A tryptophan sits on a surface loop of this target, a thioredoxin from an unclassified Caudoviricetes virus, just ahead of a short Gly-Pro-Cys stretch. A 66-residue minibinder was set against that face. All structures and binding changes here came from computation, and no experiment checked them.

Target: MMKLNDKNFHRALKSQRLVVMFSAAWAGPCNLVRPTYDEASEGLKDKAVFAEFDVDDNPSIPETYGVRALPTFILFEGGVPVTVKAGAIPAEAIKEMVDPPAPTKGKKAKR

Starting binder: DSNYVRIYLPFDEEKGEYYVYLKRPDIPIIEAPTSDFDEAAERAKEELRKLGFDVREENGYIVVPN

This is the structural model for those sequences.
């Protein structure tokens, strides 16, 4: 898992797709989801770069992206935030951020 | 004094509510029993003021003295 701070964040944004979990060591929900996030990132590393940003290390980056709740997951595409999810979301939600199901065009498959 | 810290609101998925945690062992966890972030933020400010904090808002964040 890549650890981001103010010194490397903008370089990471050069990735085609980047997922960042904004977190804090003292926040229980962040600690609960971190194993799930770590495991999902290993299975999805060909889809995006996965990283974590500790909000206590720098206030400016979280402020830039309006992060006020923890954890908050943001998907960046070409350096632009395109998806935001808050809370200790399940692995399926993490996967769907970077690999959403294909839209169905008028003929619905089951599920 | 200009040494303020920013308050973030963790969301407890099991309770369905936000809370405030200060890195102060003398301060209990402050529950904000709502799933609405804006409502939780207002409750957090009210409870922090009751505890004697000089609560301010800066750039959309709750801040208190360090």
């Amino acid at each position: 898992m890549m650890k981001l701070n103010d010194k490397n964040f903008h370089r990471a944004l050069k990735s085609q797709r980047l997922v960042v979990m904004f977190s804090a060591a003292w926040a229980g929900p962040c600690n609960l989801v971190r194993p799930t996030y770590d495991e999902a990132s290993e299975g999805l590393k060909d889809k995006a770069v996965f990283a974590e940003f500790d909000v206590d290390d720098n206030p400016s980056i979280p402020e830039t992206y309006g992060v006020r709740a923890l954890p908050t997951f943001i998907l960046f595409e070409g350096g632009v935030p395109v998806t935001v999810k808050a809370g200790a979301i399940p692995a399926e939600a993490i996967k769907e951020m970077v690999d959403p199901p294909a839209p169905t065009k008028g003929k619905k498959a089951k599920r | 004094d200009s040494n303020y810290v920013r308050i973030y609101l963790p969301f407890d998925e099991e309770k369905g509510e936000y809370y405030v945690y200060l890195k102060r062992p003398d301060i209990p966890i402050i529950e904000a029993p709502t799933s609405d972030f804006d409502e939780a933020a207002e409750r957090a400010k009210e409870e922090l003021r009751k505890l004697g904090f000089d609560v301010r808002e800066e750039n959309g964040y709750i801040v208190v003295p360090n």

Each step was compared with the template, meaning the best design so far. Swaps were always in the binder, and the residues they touched were the target's.

Step 1 made Y8L and Y19F. Loop residue Y8 had rested against target W26, V55, R68 and L70, while strand residue Y19 touched P29 and hydrogen-bonded to the G28 backbone. The pair was predicted to destabilize the complex. No reliable pose emerged, though losing either the ring at 8 or the hydroxyl at 19 could have mattered.

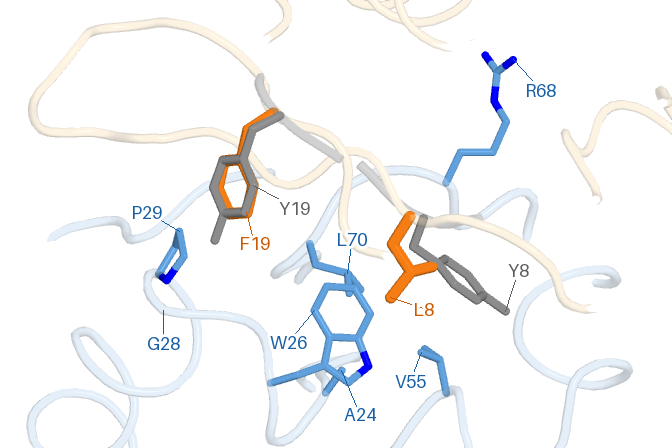
Y8L and Y19F overlaid on the earlier pose near target W26, G28, P29 and L70, with old side chains gray, new ones orange and target residues blue. Dashes in these pictures mark polar contacts in a single prediction; the discussion ignores those that don't recur across predictions.

Step 2 combined Y19F with F37Y and Y61H. Helix residue F37 had contacted target R68 and A69, and strand residue Y61 lay along E63, V67 and R68, hydrogen-bonding to the backbone of P62, E63 and V67. The prediction was a less stable complex. Its pose was uncertain, leaving the shared Y19F only a suspect.

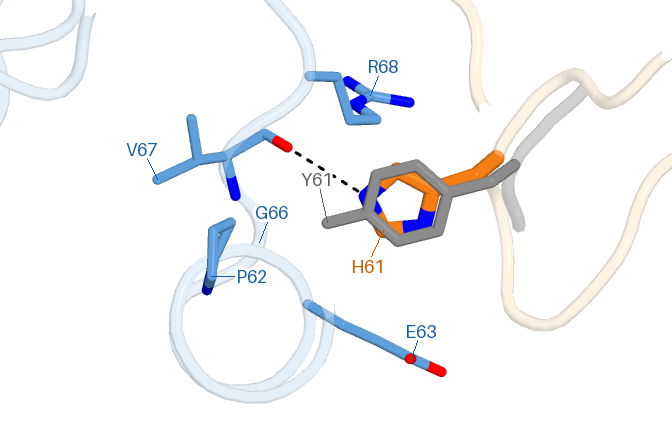
Y61H beside target P62, E63, V67 and R68.

Step 3 tried Y61F, at that hydrogen-bonding tyrosine, with E13Q, where the loop glutamate touched target A88 and bonded to its backbone. Predicted stability was essentially unchanged, so the template stayed. Q13 preserved both interactions. F61 lost its hydrogen bonds but kept its packing and added G66, perhaps enough to compensate.

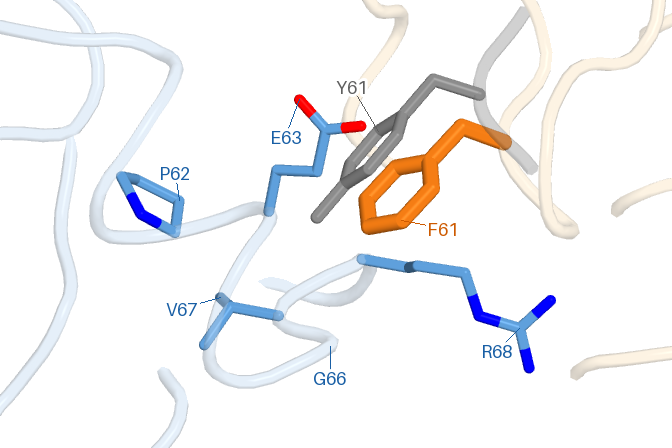
Y61F among target E63, G66, V67 and R68.

Step 4 brought P10V, Y21E and L22D. Strand residue P10 had covered target W26, A27 and P29. In a loop, Y21 leaned on W26 and L22 had no lasting contact. Together they were predicted to stabilize the complex, and all entered the template. V10 retained A27 and P29, D22 grazed W26, and E21 met A27 and hydrogen-bonded to the G28 backbone. That bond may have helped, as may valine's preference for strands.

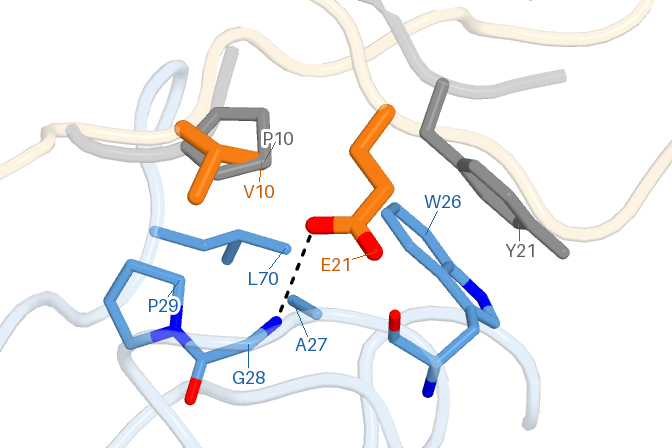
P10V and Y21E near target W26, A27, G28 and P29.

Step 5 introduced Y18F, on a strand touching target A69, and A41F, at a helix position without steady contact. The complex was predicted to be about as stable, and neither was kept. F18 only brushed A69 and F41 only brushed R68, apparently too peripheral to matter much.

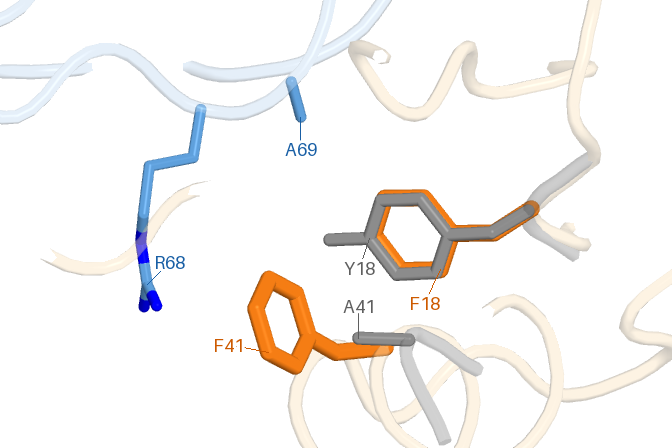
Y18F and A41F near target R68 and A69.

Step 6 joined Y18F and Y61F to P25K, in a loop with no regular target contact. Y18 had touched A69, and Y61 had bonded to the P62 and V67 backbone. This set was predicted to destabilize the complex. F61 lacked those bonds, F18 skimmed A69 and K25 found no partner. Binder E21 and K23 also lost contacts, suggesting that their loop had shifted.

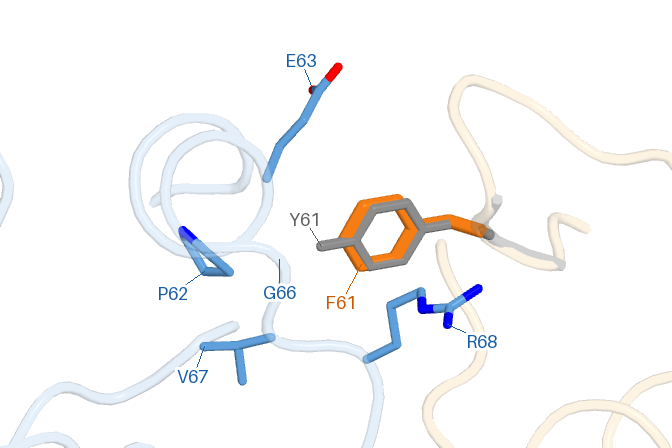
Y61F next to target P62, E63, V67 and R68.

Step 7 repeated Y18F and P25K while leaving Y61 intact. Destabilization was again predicted, so Y61F was not needed for a loss. The weaker touch on target A69 explained little, having also appeared in step 5. Possibly the rigid proline had been bracing the binder's loop.

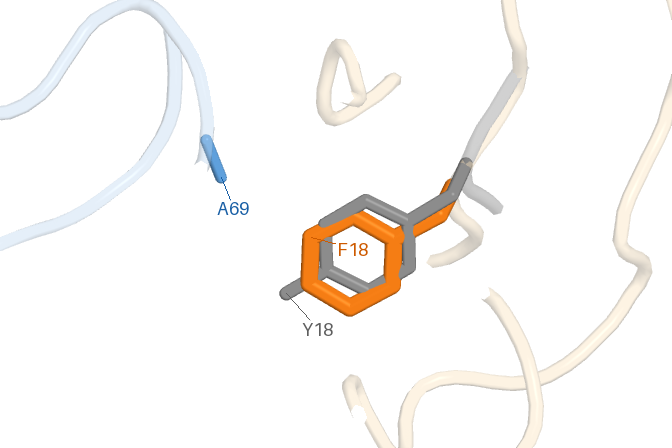
Y18F beside target A69.

Step 8 made Y8H, D22L and G60Q, all in loops. Y8 had packed against target V55, R68 and L70, whereas D22 grazed W26 and G60 grazed R68. The complex was predicted to be greatly destabilized, with no dependable pose. Histidine may have been too small and polar, or the loop at 60 may have needed glycine's flexibility.

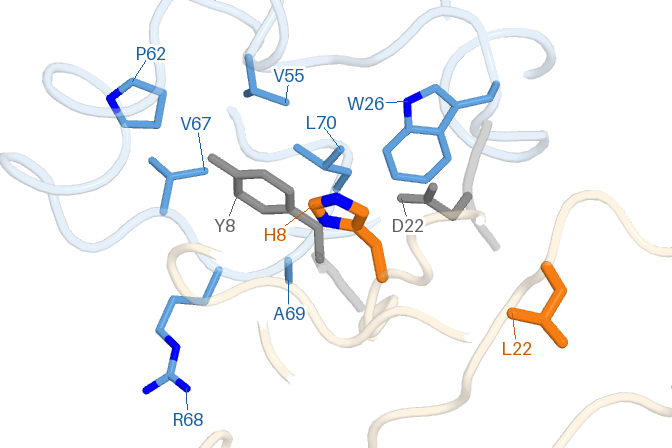
Y8H and D22L around target W26, V55, R68 and L70.

Step 9 paired V10F with A41F. V10 had touched target A27 and P29, and A41 nothing consistently. These swaps were predicted to stabilize the complex and were carried forward. F10 added W26 and L70, although binder F11 lost its backbone bond to L70. Since F41 still only brushed R68, as in step 5, the likelier contributor was F10's ring spanning a nonpolar patch.

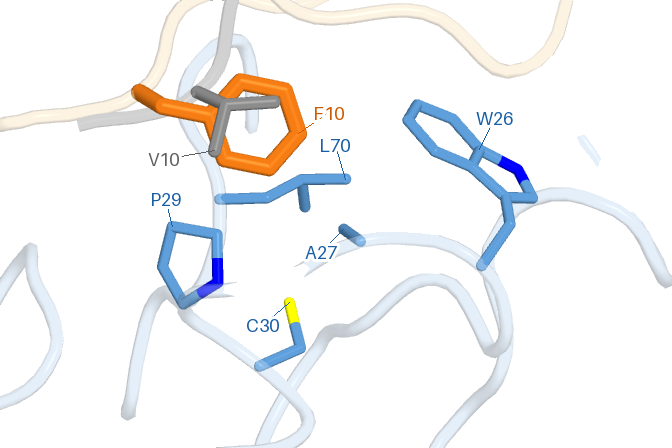
V10F against target W26, A27, P29 and L70.

Step 10 tested R6K and D22I. Strand residue R6 had formed a salt bridge with target E63, lain against P59 and bonded to its backbone, while D22 skimmed W26. A destabilized complex was the prediction. I22 likewise skimmed W26, but K6 kept only the salt bridge, suggesting that arginine's broad, branched tip offered more than charge.

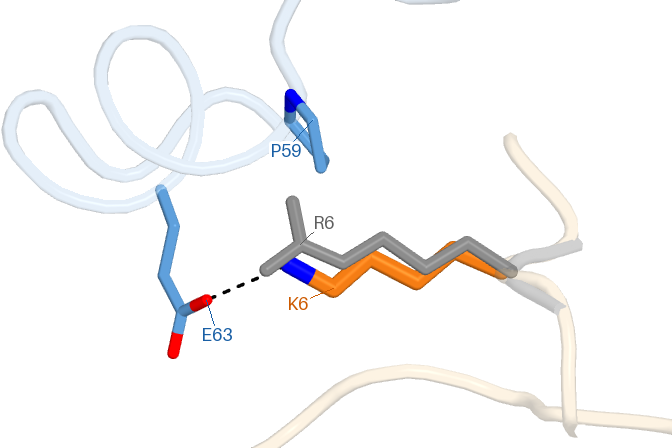
R6K near target P59 and E63.

Step 11 used F10Y and F37V. F10 had spanned target W26, A27, P29 and L70, and F37 lay against R68. The two were predicted to make the complex less stable. Y10 kept the same neighbors, V37 hardly reached R68, and binder E21 lost its bond to G28. A hydroxyl in nonpolar surroundings or the missing ring at 37 could have been responsible.

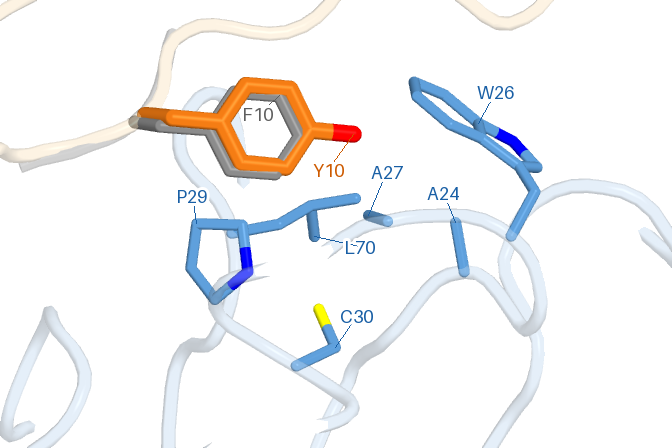
F10Y among target W26, A27, P29 and L70.

Step 12 took F10V, at that same patch, with K23G, whose loop lysine had touched target W26 and formed a salt bridge with D56. Predicted stability fell. V10 no longer reached L70, and G23 lost the salt bridge and most contact with W26. Both swaps removed side-chain surface, so either could have cost stability.

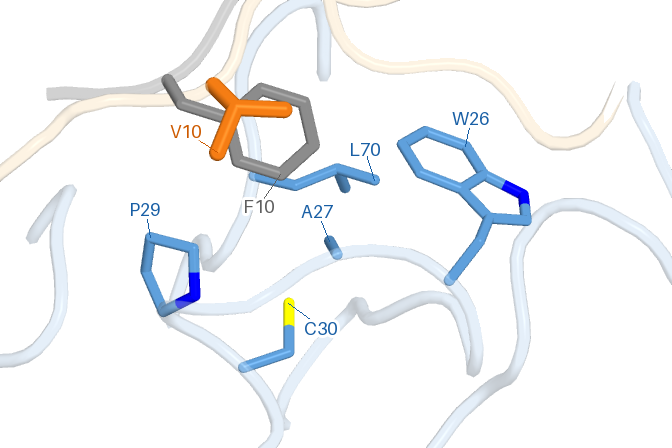
F10V facing target W26, A27, P29 and L70.

Step 13 made Y8W and E13W. Y8 had contacted target V55, R68 and L70, and E13 sat against G87 and A88. The swaps were predicted to stabilize the complex and joined the template. W8 extended to V67 and A69, while W13 moved onto I89 and P90. Both large rings plausibly buried more nonpolar surface, outweighing binder L9's lost backbone bond to R68.

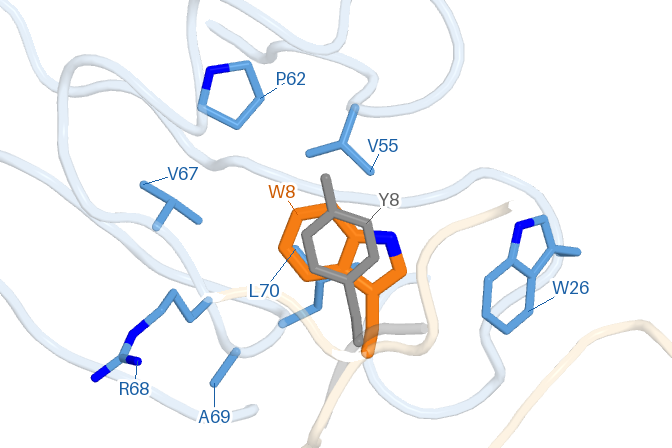
Y8W among target V55, V67, R68, A69 and L70.

Step 14 changed three neighbors with L9I, F10H and F11L. L9 had paired backbone to backbone with target L70, F10 covered the W26 patch, and F11 touched A86. Strong destabilization of the complex was predicted. I9 and H10 kept their predecessors' contacts and L11 shifted to G87, so contacts alone did not explain the drop. Polar histidine may have suited the patch poorly.

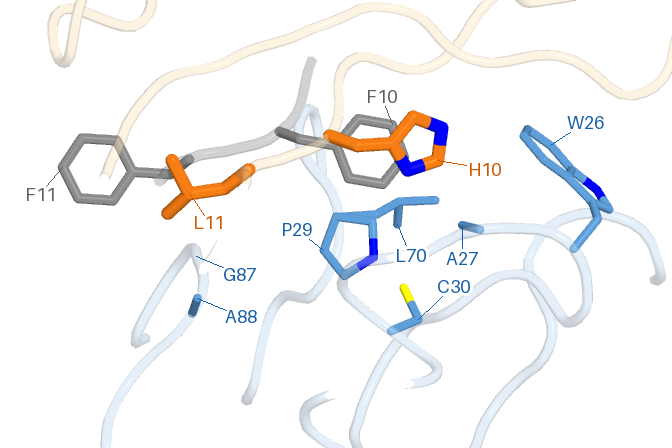
F10H and F11L near target W26, P29, L70 and G87.

Step 15 combined W8Y and Y61F. W8 had reached target V55 and V67 through L70, and Y61 bonded to the P62, E63 and V67 backbone. This variant was predicted to destabilize the complex. Y8 gave up V67 and A69, and F61 stayed packed without hydrogen bonds. That fitted a preference for tryptophan at 8 without isolating it.

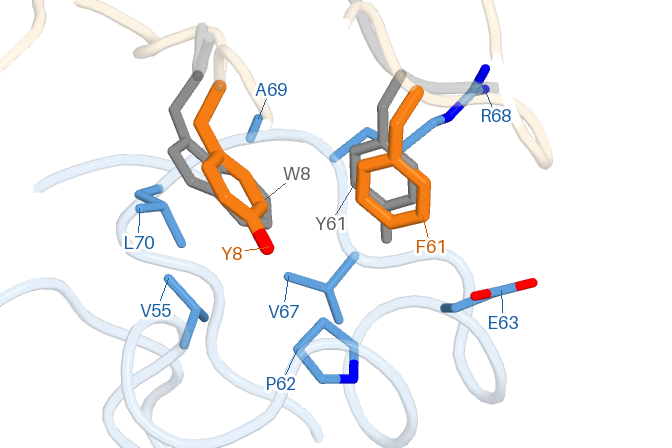
W8Y and Y61F near target E63, V67, R68 and A69.

Step 16 made F10Y and Y61F, changing the ring on target W26, A27, P29 and L70 and the one bonded to the backbone around E63. The predicted result was a much less stable complex. Packing persisted at both sites, but F61 lost the bonds. Because Y61F had been tolerated alongside E13Q, the hydroxyl at 10, or the combination, seemed the likelier problem.

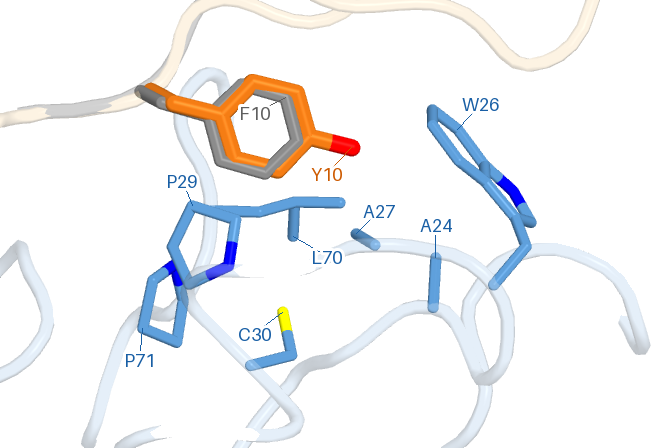
F10Y beside target W26, A27, P29 and L70.

Step 17 tried W8R, D22E and G60L. W8 had nestled between target V55 and L70, D22 brushed W26, and G60's backbone bonded to R68. They were predicted to destabilize the complex severely, and no trustworthy pose resulted. Arginine may have been repelled by target R68, or leucine may have strained the glycine loop.

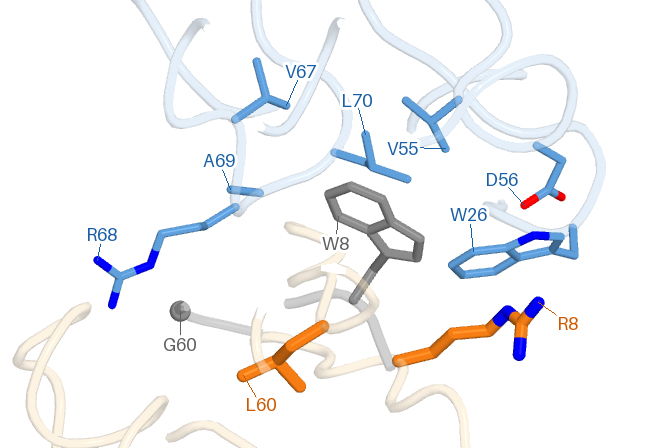
W8R and G60L around target V55, V67, R68 and L70.

The best design came from step 13 and carried Y8W, P10F, E13W, Y21E, L22D and A41F. It was predicted to form a far more stable complex than the start, with a confidently modelled interface.

Final binder: DSNYVRIWLFFDWEKGEYYVEDKRPDIPIIEAPTSDFDEAFERAKEELRKLGFDVREENGYIVVPN

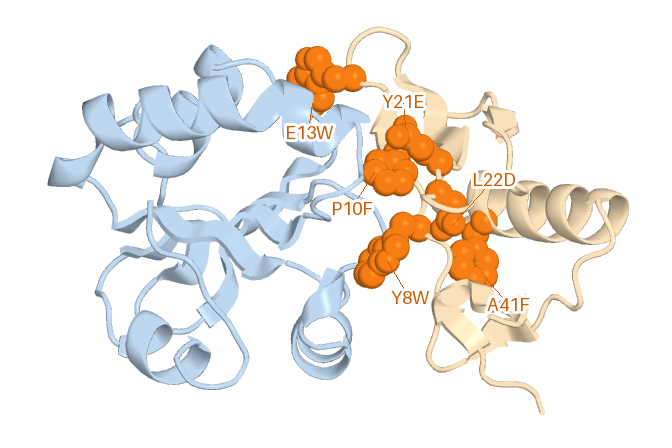
The final complex, with the target pale blue, the binder pale orange and the changed side chains as orange spheres.

For this target, the predictions favored large aromatic side chains on the binder: tryptophan at 8 against target V55 and V67 through L70, phenylalanine at 10 over W26, A27, P29 and L70, and tryptophan at 13 on I89 and P90. Around them, binder L9 and E21 bonded to the target backbone, R6 and Y61 held the E63 region, K23 touched W26, and F37, D38 and G60 engaged R68.

The predictions disfavored variants with small or charged residues at 8, polar rings at 10, lysine at 6, or replacements for P25 or G60. Swaps always came in groups, so each of these preferences remained an inference.